# Editing a minibinder against a tail assembly chaperone

The target is a tail assembly chaperone: MTVEKMFEVATRTKMLFPFRGMISVIDLWDLTPTQLDTVFKTLNAQLKQVSEESLTKVKTTKDKELELQVEIVKYIYTVKVAEKEAVQQEKAKKEEKQKLLAILDTKKNEELQNKSAEEIQAMIDNL

The starting minibinder is: MSPRVLSLIDALARLRRRRRARGDRGDPRERSKEYQLERLLSFLERGIASEETFIAMGEAVARS

Co-folded model of the target and the binder:
């Protein structure tokens, strides 16, 4: 099942998730990664229990819904962690760029100071 | 921006106009749809949800 289909089904069927009561799939997007992990552990424990009840058990509609709930929570967690990492990487990249620009400025000044008086006079004359 | 995203934004705009026109006499289901579409649009704008996820969830909300 595609990601888009998972979310279409969860939204259309008004699927609920256990978090201090029952919340919608839309509400999951507001949770922090730590809160999402808590929801995952609750659902995953139920999923493991269902698989252990009987070797002959045929999956019900509720069992399939539980599997889908777990997959949805895992997906949203992954997206939110990736977003947080991307923001941190952009901040680090911006800080590194700023440091490199400062080093470049210093090296350009050193290059100018190493020029002969004749070279500096020529640069002035071309102004 | 895909035509389906624009269609959902237009649907949200129509819901907002109806709420302003009807006030307290409005349909609670329309208020719920408006709220849900506003949240989904916010997630799309913030980069939390992809365009494809926004479309899938938004069209399901609109049909409900």
């Amino acid at each position: 099942m595609t990601v888009e289909k998972m979310f279409e089904v969860a939204t259309r069927t008004k699927m609920l998730f256990p978090f201090r009561g029952m919340i919608s799939v839309i509400d999951l997007w507001d949770l922090t990664p730590t809160q999402l992990d808590t929801v995952f552990k609750t659902l995953n424990a139920q999923l493991k229990q269902v698989s252990e009840e009987s070797l002959t058990k045929v999956k019900t509609t509720k069992d399939k819904e539980l599997e889908l709930q777990v997959e949805i929570v895992k997906y949203i967690y992954t997206v939110k962690v990736a977003e947080k990492e991307a923001v941190q990487q952009e901040k680090a990249k911006k800080e590194e760029k700023q440091k490199l620009l400062a080093i470049l400025d210093t090296k350009k000044n050193e290059e100018l100071q190493n020029k002969s008086a004749e070279e500096i006079q020529a640069m002035i004359d071309n102004l | 921006m895909s035509p389906r995203v624009l269609s959902l934004i237009d649907a949200l705009a129509r819901l907002r106009r109806r709420r302003r026109a009807r006030g307290d006499r409005g349909d609670p289901r329309e208020r719920s749809k408006e709220y849900q579409l506003e949240r989904l649009l916010s997630f799309l704008e913030r980069g939390i949800a992809s365009e494809e996820t926004f479309i899938a969830m938004g069209e399901a909300v609109a049909r409900s």

Every structure and binding effect described here is a computed prediction, and none has been measured.

## 1. Methionine 57 to isoleucine

Problem: Met57, in the binder's third helix, rests against the target's Phe7, Thr11 and Ile26. How does changing it to isoleucine alter the way the binder recognises the target?

Solution: Predicted recognition worsens, so the starting sequence remains the working design. The variant has no dependable placement on the target. Both residues are hydrophobic, which suggests that shape matters: isoleucine branches near the backbone and lacks methionine's flexible reach.

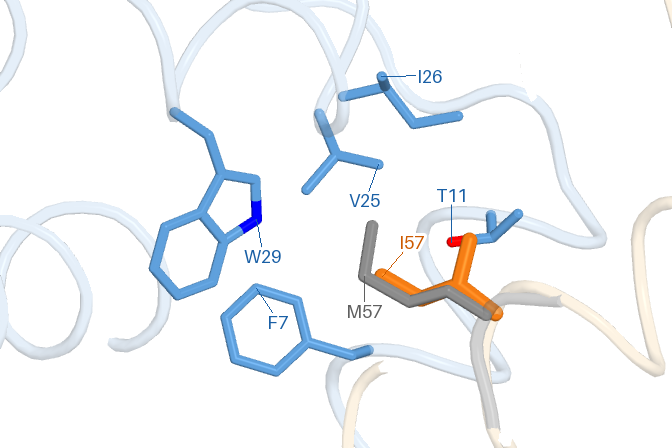
Methionine 57 to isoleucine, overlaid on the earlier design's pose, with the old side chain in gray, the new one in orange and the target's Phe7, Thr11, Val25, Ile26 and Trp29 in blue. Dashes in these pictures mark polar contacts in a single prediction; the text counts only contacts that most of the models share.

## 2. Glutamine 36 to leucine

Problem: Gln36, in the binder's second helix, touches the target's Ile26. Which label fits glutamine 36 to leucine: beneficial, detrimental or neutral?

Solution: Detrimental to predicted binding, and the edit is dropped. No reliable complex emerges. Leucine looks like a natural partner for isoleucine, but this position may be partly exposed to water, where glutamine's polar tip would be more comfortable.

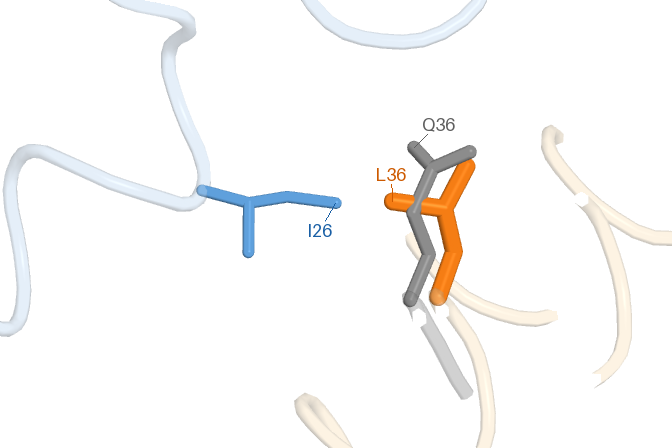
Glutamine 36 to leucine, beside the target's Ile26.

## 3. Arginine 16 to glutamate

Problem: Arg16, in the binder's first helix, makes no lasting contact with the target. Is arginine 16 to glutamate a gain or a loss for binding?

Solution: Seemingly a large gain in predicted binding, and this becomes the working design. Glu16 has no stable target partner either. Elsewhere, binder Ala49 and Phe54 now meet target Trp29, while binder Phe43 loses target Asp30 and binder Ala56 loses target Glu8.

Direct contact cannot explain the result. One possibility is that a negative charge eases repulsion within this arginine-rich helix and steadies the binder's fold.

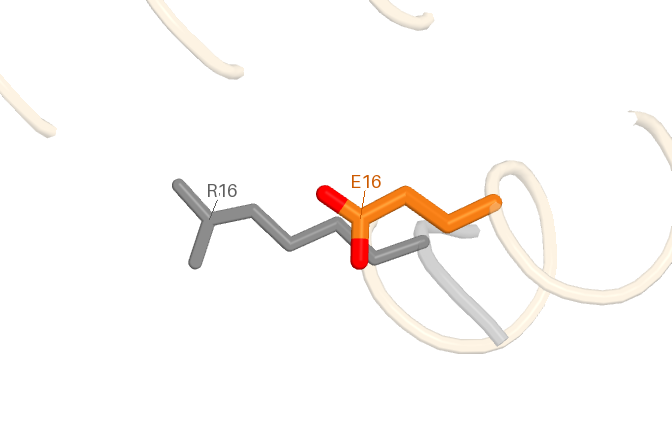
Arginine 16 to glutamate, with no target residue near enough to draw.

## 4. Alanine 60 to aspartate

Problem: Ala60, in the binder's third helix, sits against the target's Thr11 and Arg12. How does changing it to aspartate alter recognition?

Solution: Predicted recognition worsens sharply, and Ala60 stays. A salt bridge to target Arg12 might seem within reach, but no convincing bound arrangement appears. A spot that suits a methyl group probably leaves a carboxylate short of both room and water.

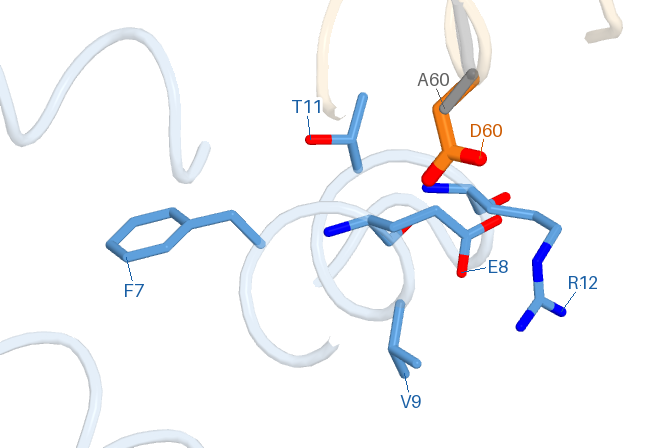
Alanine 60 to aspartate, overlaid on the earlier design's pose, with the target's Phe7, Glu8, Val9, Thr11 and Arg12.

## 5. Isoleucine 48 to valine

Problem: Ile48, in the loop between the binder's second and third helices, leans on the target's Trp29. Is isoleucine 48 to valine beneficial, detrimental or neutral?

Solution: Beneficial, according to the prediction, and Val48 joins Glu16 in the working design. Valine only grazes target Trp29, Val79 and Glu83, while binder Met57 gains a contact with that same tryptophan. Removing a carbon may let the surfaces settle differently in this design, though such light contacts offer no firm explanation.

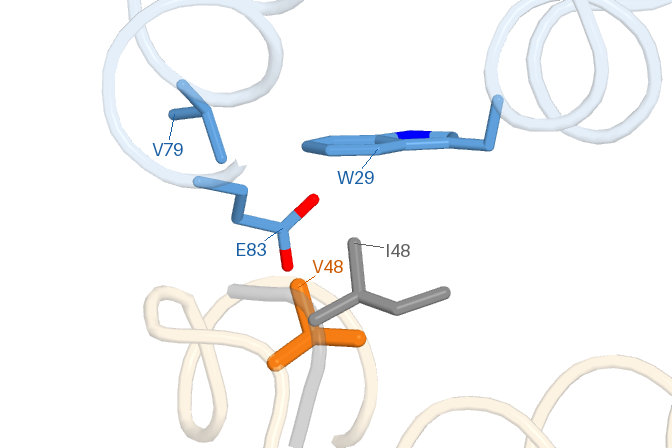
Isoleucine 48 to valine, near the target's Trp29, Val79 and Glu83.

## 6. Leucine 40 to tyrosine

Problem: Leu40, in the binder's second helix, makes a hydrophobic contact with the target's Ile26. Would you call leucine 40 to tyrosine a gain or a loss?

Solution: Seemingly a large loss for modelled binding, so Leu40 is kept. The variant cannot be placed on the target with any certainty. Tyrosine's rigid ring and hydroxyl probably ask for more space than is available beside Ile26.

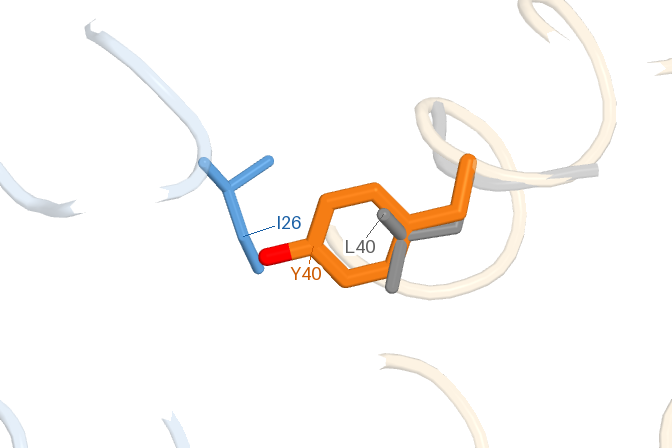
Leucine 40 to tyrosine, overlaid on the earlier design's pose, beside the target's Ile26.

## 7. Arginine 4 to tyrosine

Problem: Arg4, in the binder's first helix, just brushes the target's Glu4. What does changing it to tyrosine do to recognition?

Solution: Computed recognition becomes much worse, and Arg4 stays. Tyr4 holds no consistent contact with the target. Losing so faint a touch hardly explains the size of the effect, although arginine might also provide longer-range attraction to this acidic surface or support the binder's fold.

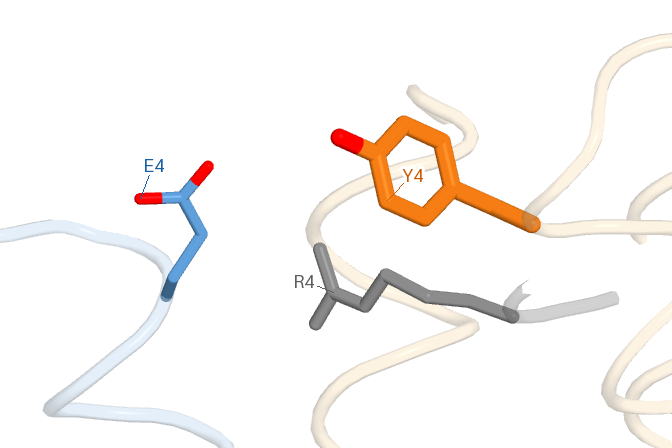
Arginine 4 to tyrosine in the binder, near the target's Glu4.

## 8. Threonine 53 to tyrosine

Problem: Thr53, in the binder's third helix, lies against the target's Phe7. Which label fits threonine 53 to tyrosine: beneficial, detrimental or neutral?

Solution: Strongly detrimental in the prediction, and the working design is unchanged. Aromatic rings often pair well, but no trustworthy complex emerges here. The likely difficulty is that tyrosine is too large for the space next to target Phe7.

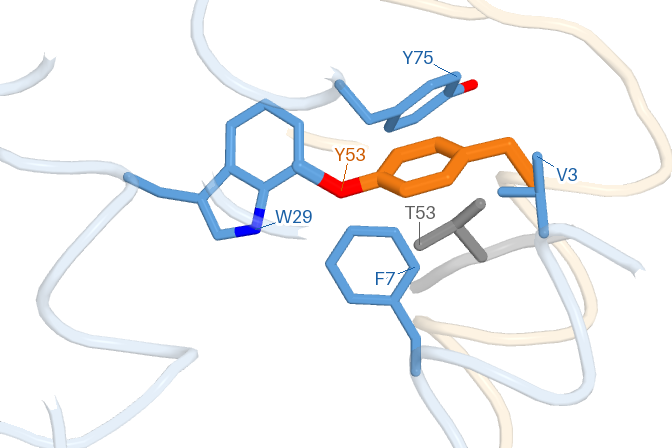
Threonine 53 to tyrosine, among the target's Val3, Phe7, Trp29 and Tyr75.

## 9. Threonine 53 to tryptophan

Problem: The binder's Thr53 still meets the target's Phe7. In your view, is threonine 53 to tryptophan a gain or a loss?

Solution: Seemingly a heavy loss for predicted binding, and the edit is set aside. The binder's position is again uncertain. Together with the tyrosine result, this suggests that the site has a size limit which large aromatic rings exceed.

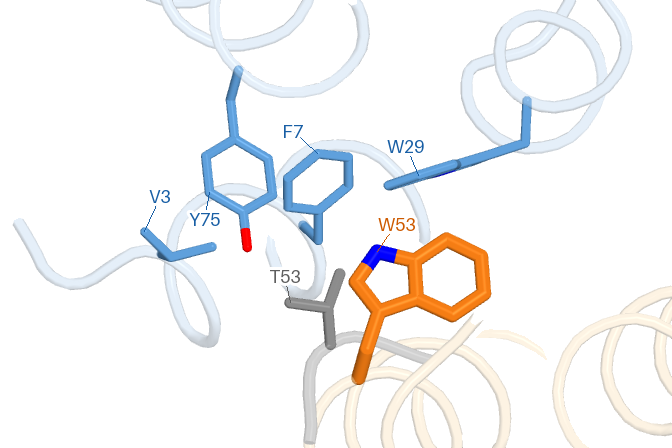
Threonine 53 to tryptophan, overlaid on the earlier design's pose, with the target's Val3, Phe7, Trp29 and Tyr75.

## 10. Glutamine 36 to tryptophan and alanine 60 to histidine

Problem: Binder Gln36 touches target Ile26, and binder Ala60 touches target Thr11 and Arg12. How does recognition change with tryptophan at 36 and histidine at 60?

Solution: Predicted recognition worsens greatly, and neither edit is kept. There is no reliable bound structure to inspect. Both edits add bulk at the interface, so crowding is plausible, but either or both could be responsible.

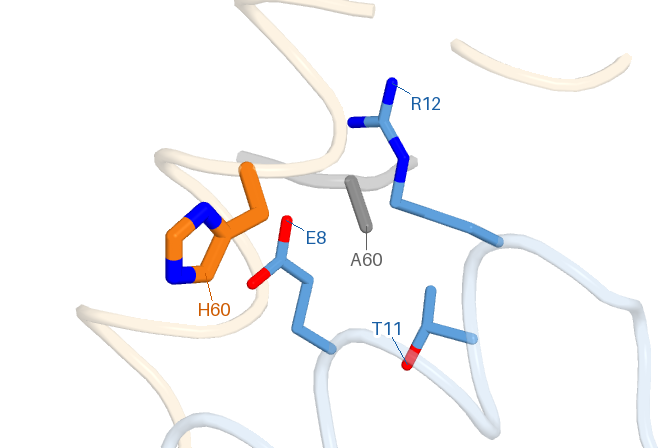
Alanine 60 to histidine, near the target's Glu8, Thr11 and Arg12.

## 11. Alanine 49 to methionine and threonine 53 to isoleucine

Problem: Ala49, in the binder's loop, skims target Glu83, while binder Thr53 contacts target Phe7. Is pairing methionine at 49 with isoleucine at 53 beneficial, detrimental or neutral?

Solution: Beneficial for predicted binding, and both edits enter the working design. Met49 lies against target Trp29, and Ile53 nestles among target Val3, Phe7, Trp29 and Tyr75.

Their neighbours adjust too. Binder Phe43 regains target Asp30, and binder Met57 exchanges target Thr11 for Val25 and Ile26. Binder Phe54 leaves target Trp29, and the negative charges of binder Glu52 and target Glu4 are no longer close. Better hydrophobic coverage around the target's aromatic residues is the likely benefit, though neither edit can take the credit alone.

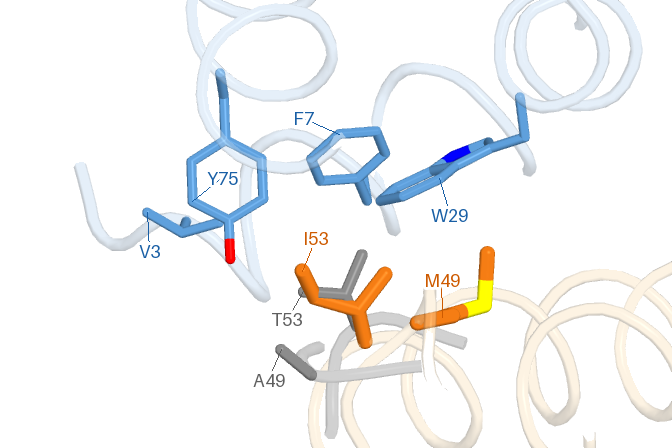
Alanine 49 to methionine and threonine 53 to isoleucine, with the target's Val3, Phe7, Trp29 and Tyr75.

## 12. Phenylalanine 43 to tyrosine and methionine 49 to phenylalanine

Problem: Phe43, in the binder's second helix, contacts target Trp29 and Asp30, and binder Met49 shares that tryptophan. Is a design with tyrosine at 43 and phenylalanine at 49 a gain or a loss?

Solution: Seemingly a loss in computed binding, so both edits are dropped. The new residues keep the old partners, and Tyr43 adds a hydrogen bond to target Asp30, but binder Arg39 loses its packing contact with target Asp27. A rigid ring may suit the loop less well than flexible methionine, although this design cannot separate the two edits.

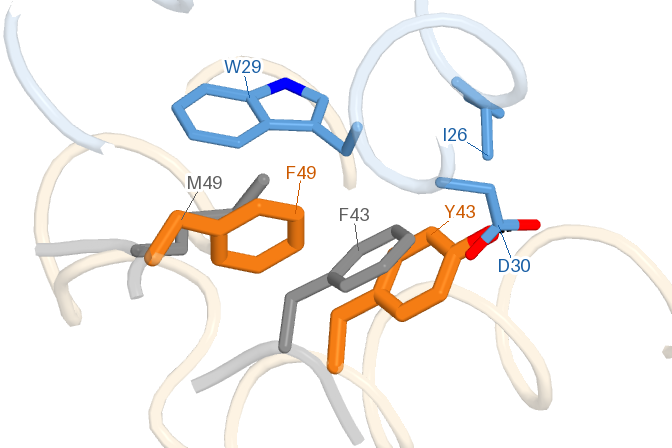
Phenylalanine 43 to tyrosine and methionine 49 to phenylalanine, with the target's Ile26, Trp29 and Asp30.

## 13. Arginine 39 to lysine

Problem: Arg39, in the binder's second helix, lies along target Ile26 and Asp27 and forms salt bridges with target Asp27 and Asp30. How does changing it to lysine alter recognition?

Solution: Predicted recognition is essentially unchanged, and the working design keeps Arg39. Lys39 still touches Ile26 and bridges to the same aspartates. Its long hydrocarbon stem and positive tip apparently do much the same job.

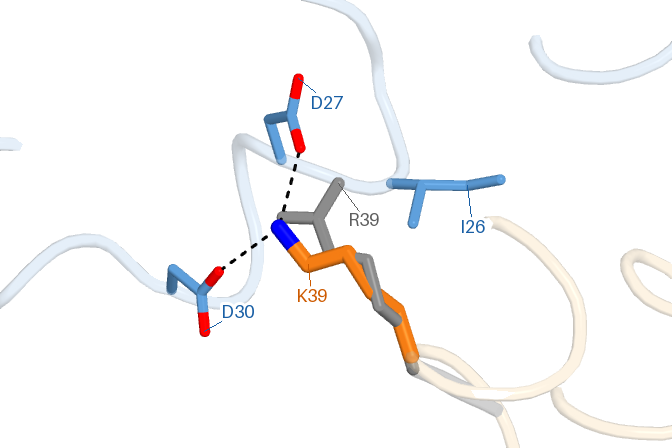
Arginine 39 to lysine, with the target's Ile26, Asp27 and Asp30.

## 14. Isoleucine 53 to valine

Problem: The binder's Ile53 contacts the target's Val3, Phe7, Trp29 and Tyr75. Which label fits isoleucine 53 to valine: beneficial, detrimental or neutral?

Solution: Neutral for predicted binding, so Ile53 stays. Of those target partners, valine keeps only Phe7. This suggests that a compact nonpolar side chain against that ring is enough, and that a longer list of contacts need not mean a better design.

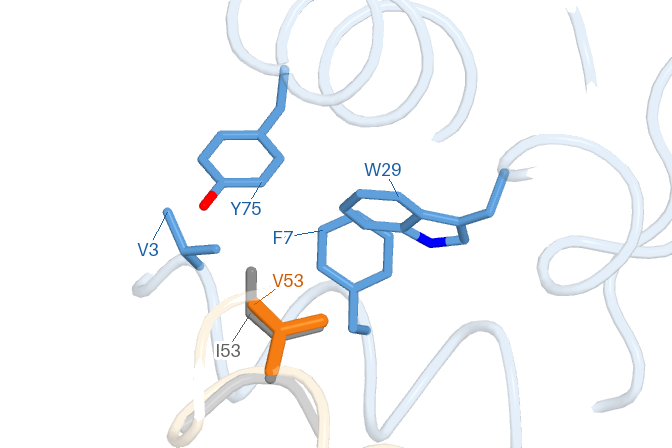
Isoleucine 53 to valine, with the target's Val3, Phe7, Trp29 and Tyr75.

## 15. Valine 48 to isoleucine

Problem: In the working design, the binder's Val48 sits against target Trp29, Lys80 and Glu83. Would you expect a return to isoleucine to be a gain or a loss?

Solution: Seemingly neither: the prediction is a wash, and Val48 remains. Ile48 meets Trp29 and Glu83 but misses Lys80. Valine's earlier advantage appears to depend on its surroundings, which now include binder Met49 and Ile53.

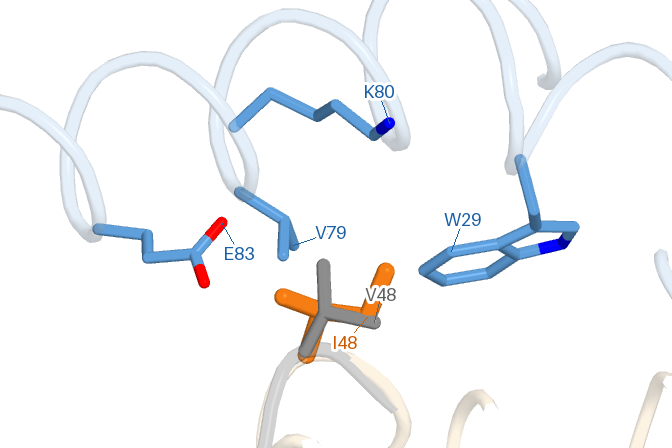
Valine 48 to isoleucine, near the target's Trp29, Val79, Lys80 and Glu83.

## 16. Phenylalanine 43 to tyrosine and valine 48 to isoleucine

Problem: Binder Phe43 touches target Trp29 and Asp30, while binder Val48 touches target Trp29, Lys80 and Glu83. How do tyrosine at 43 and isoleucine at 48 together alter recognition?

Solution: Modelled recognition is about the same, and neither edit is carried forward. Tyr43 keeps the ring's contacts and forms hydrogen bonds to target Asp30 and the backbone of target Ile26. Ile48 again meets Trp29 and Glu83. The new hydrogen bonds may merely replace ones that these groups would otherwise make with water.

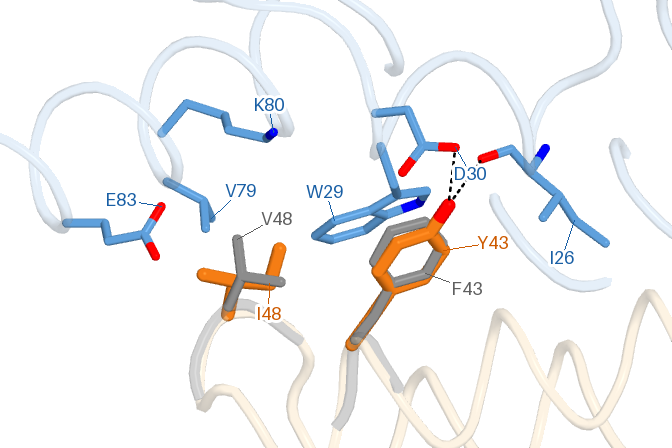
Phenylalanine 43 to tyrosine and valine 48 to isoleucine, with the target's Ile26, Trp29, Asp30, Val79, Lys80 and Glu83.

## 17. Arginine 39 to glutamine and isoleucine 53 to valine

Problem: Binder Arg39 touches target Ile26 and pairs with Asp27 and Asp30, while binder Ile53 sits among target Val3, Phe7, Trp29 and Tyr75. Is combining glutamine at 39 with valine at 53 beneficial, detrimental or neutral?

Solution: Neutral in the prediction, so the working design stands. Gln39 keeps Ile26 and forms a hydrogen bond to Asp27, and Val53 retains only Phe7. The salt bridges from position 39 disappear, but binder Arg46 forms one with target Asp30, which may help to compensate.

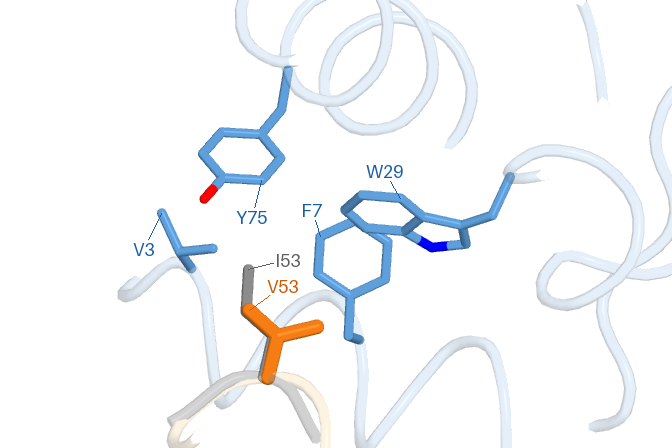
Isoleucine 53 to valine, near the target's Val3, Phe7, Trp29 and Tyr75.

## 18. Phenylalanine 43 to tyrosine

Problem: The binder's Phe43 rests on the target's Trp29 and Asp30. Taken alone, is phenylalanine 43 to tyrosine a gain or a loss?

Solution: Seemingly neither, with predicted binding about level, and Phe43 stays. Tyr43 keeps both partners and adds a hydrogen bond to Asp30, while the like charges of binder Glu52 and target Glu4 draw close again. The ring probably does most of the work. Since tyrosine is tolerated alone, the loss in design 12 likely involves Phe49, by itself or in combination.

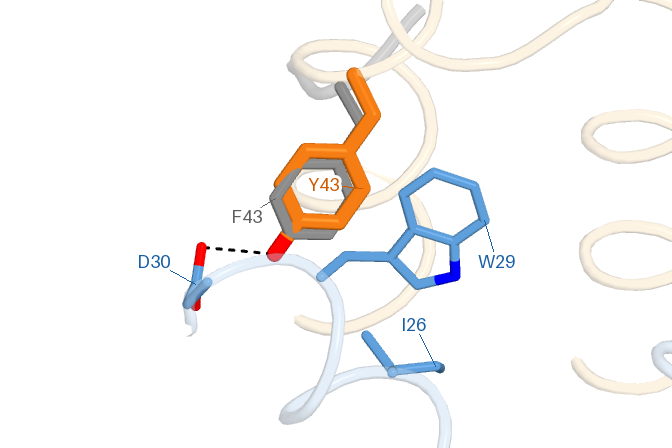
Phenylalanine 43 to tyrosine, with the target's Ile26, Trp29 and Asp30.

## 19. Methionine 57 to asparagine

Problem: The binder's Met57 now reaches the target's Phe7, Val25 and Ile26. How does changing it to asparagine alter recognition?

Solution: Predicted recognition worsens, and Met57 is retained. Asn57 keeps Phe7 and forms a hydrogen bond to target Thr11, but gives up Val25 and Ile26. As with isoleucine, the shorter side chain probably cannot cover this hydrophobic surface as methionine does.

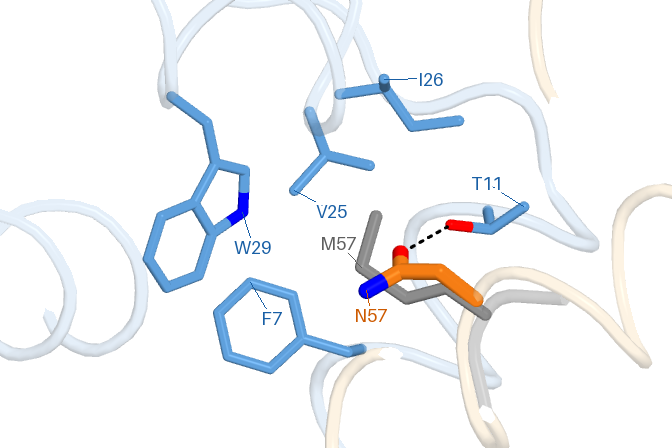
Methionine 57 to asparagine, with the target's Phe7, Thr11, Val25, Ile26 and Trp29.

## What this target wants from a binder

The best design in the ranked series is design 11: MSPRVLSLIDALARLERRRRARGDRGDPRERSKEYQLERLLSFLERGVMSEEIFIAMGEAVARS

It carries arginine 16 to glutamate, isoleucine 48 to valine, alanine 49 to methionine and threonine 53 to isoleucine. Its predicted binding is far better than that of the start, and its interface is modelled with confidence.

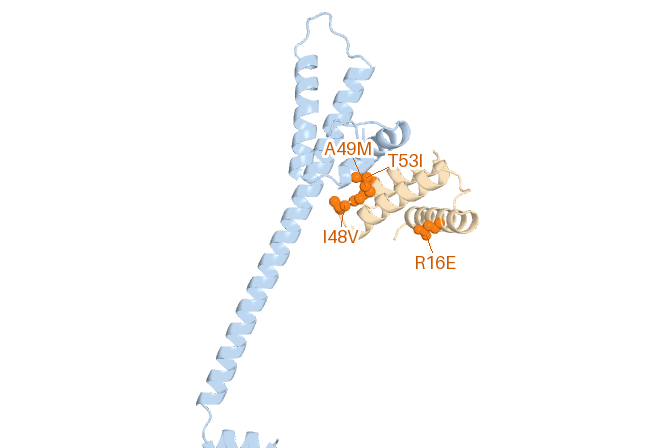
The whole final complex, with the target in pale blue, the binder in pale orange and the side chains that differ from the start as orange spheres.

The predictions favor well-fitted hydrophobic side chains over the target's Phe7, Ile26 and Trp29. On the binder, that means leucine at 40, phenylalanine or tyrosine at 43, valine or isoleucine at 48 and 53, and a long, flexible methionine at 57. Methionine also appears to suit 49, though it is never tested alone.

Around that core, they favor binder Gln36 beside target Ile26 and the small Ala60 against target Thr11 and Arg12. Binder position 39 faces the target's Asp27 and Asp30 and accepts arginine or lysine, as well as glutamine in a design where binder Arg46 supplies a salt bridge. In the binder's first helix, Glu16 and Arg4 are preferred despite little or no direct contact.

The predictions argue against large aromatic rings at binder positions 40 and 53, isoleucine or asparagine at 57, aspartate at 60, leucine at 36 and tyrosine at 4. Tryptophan at 36 combined with histidine at 60 is also disfavored, as is, probably, phenylalanine at 49. Added hydrogen bonds bring no predicted gain in these designs, so the size and shape of each side chain appear to be the better guide.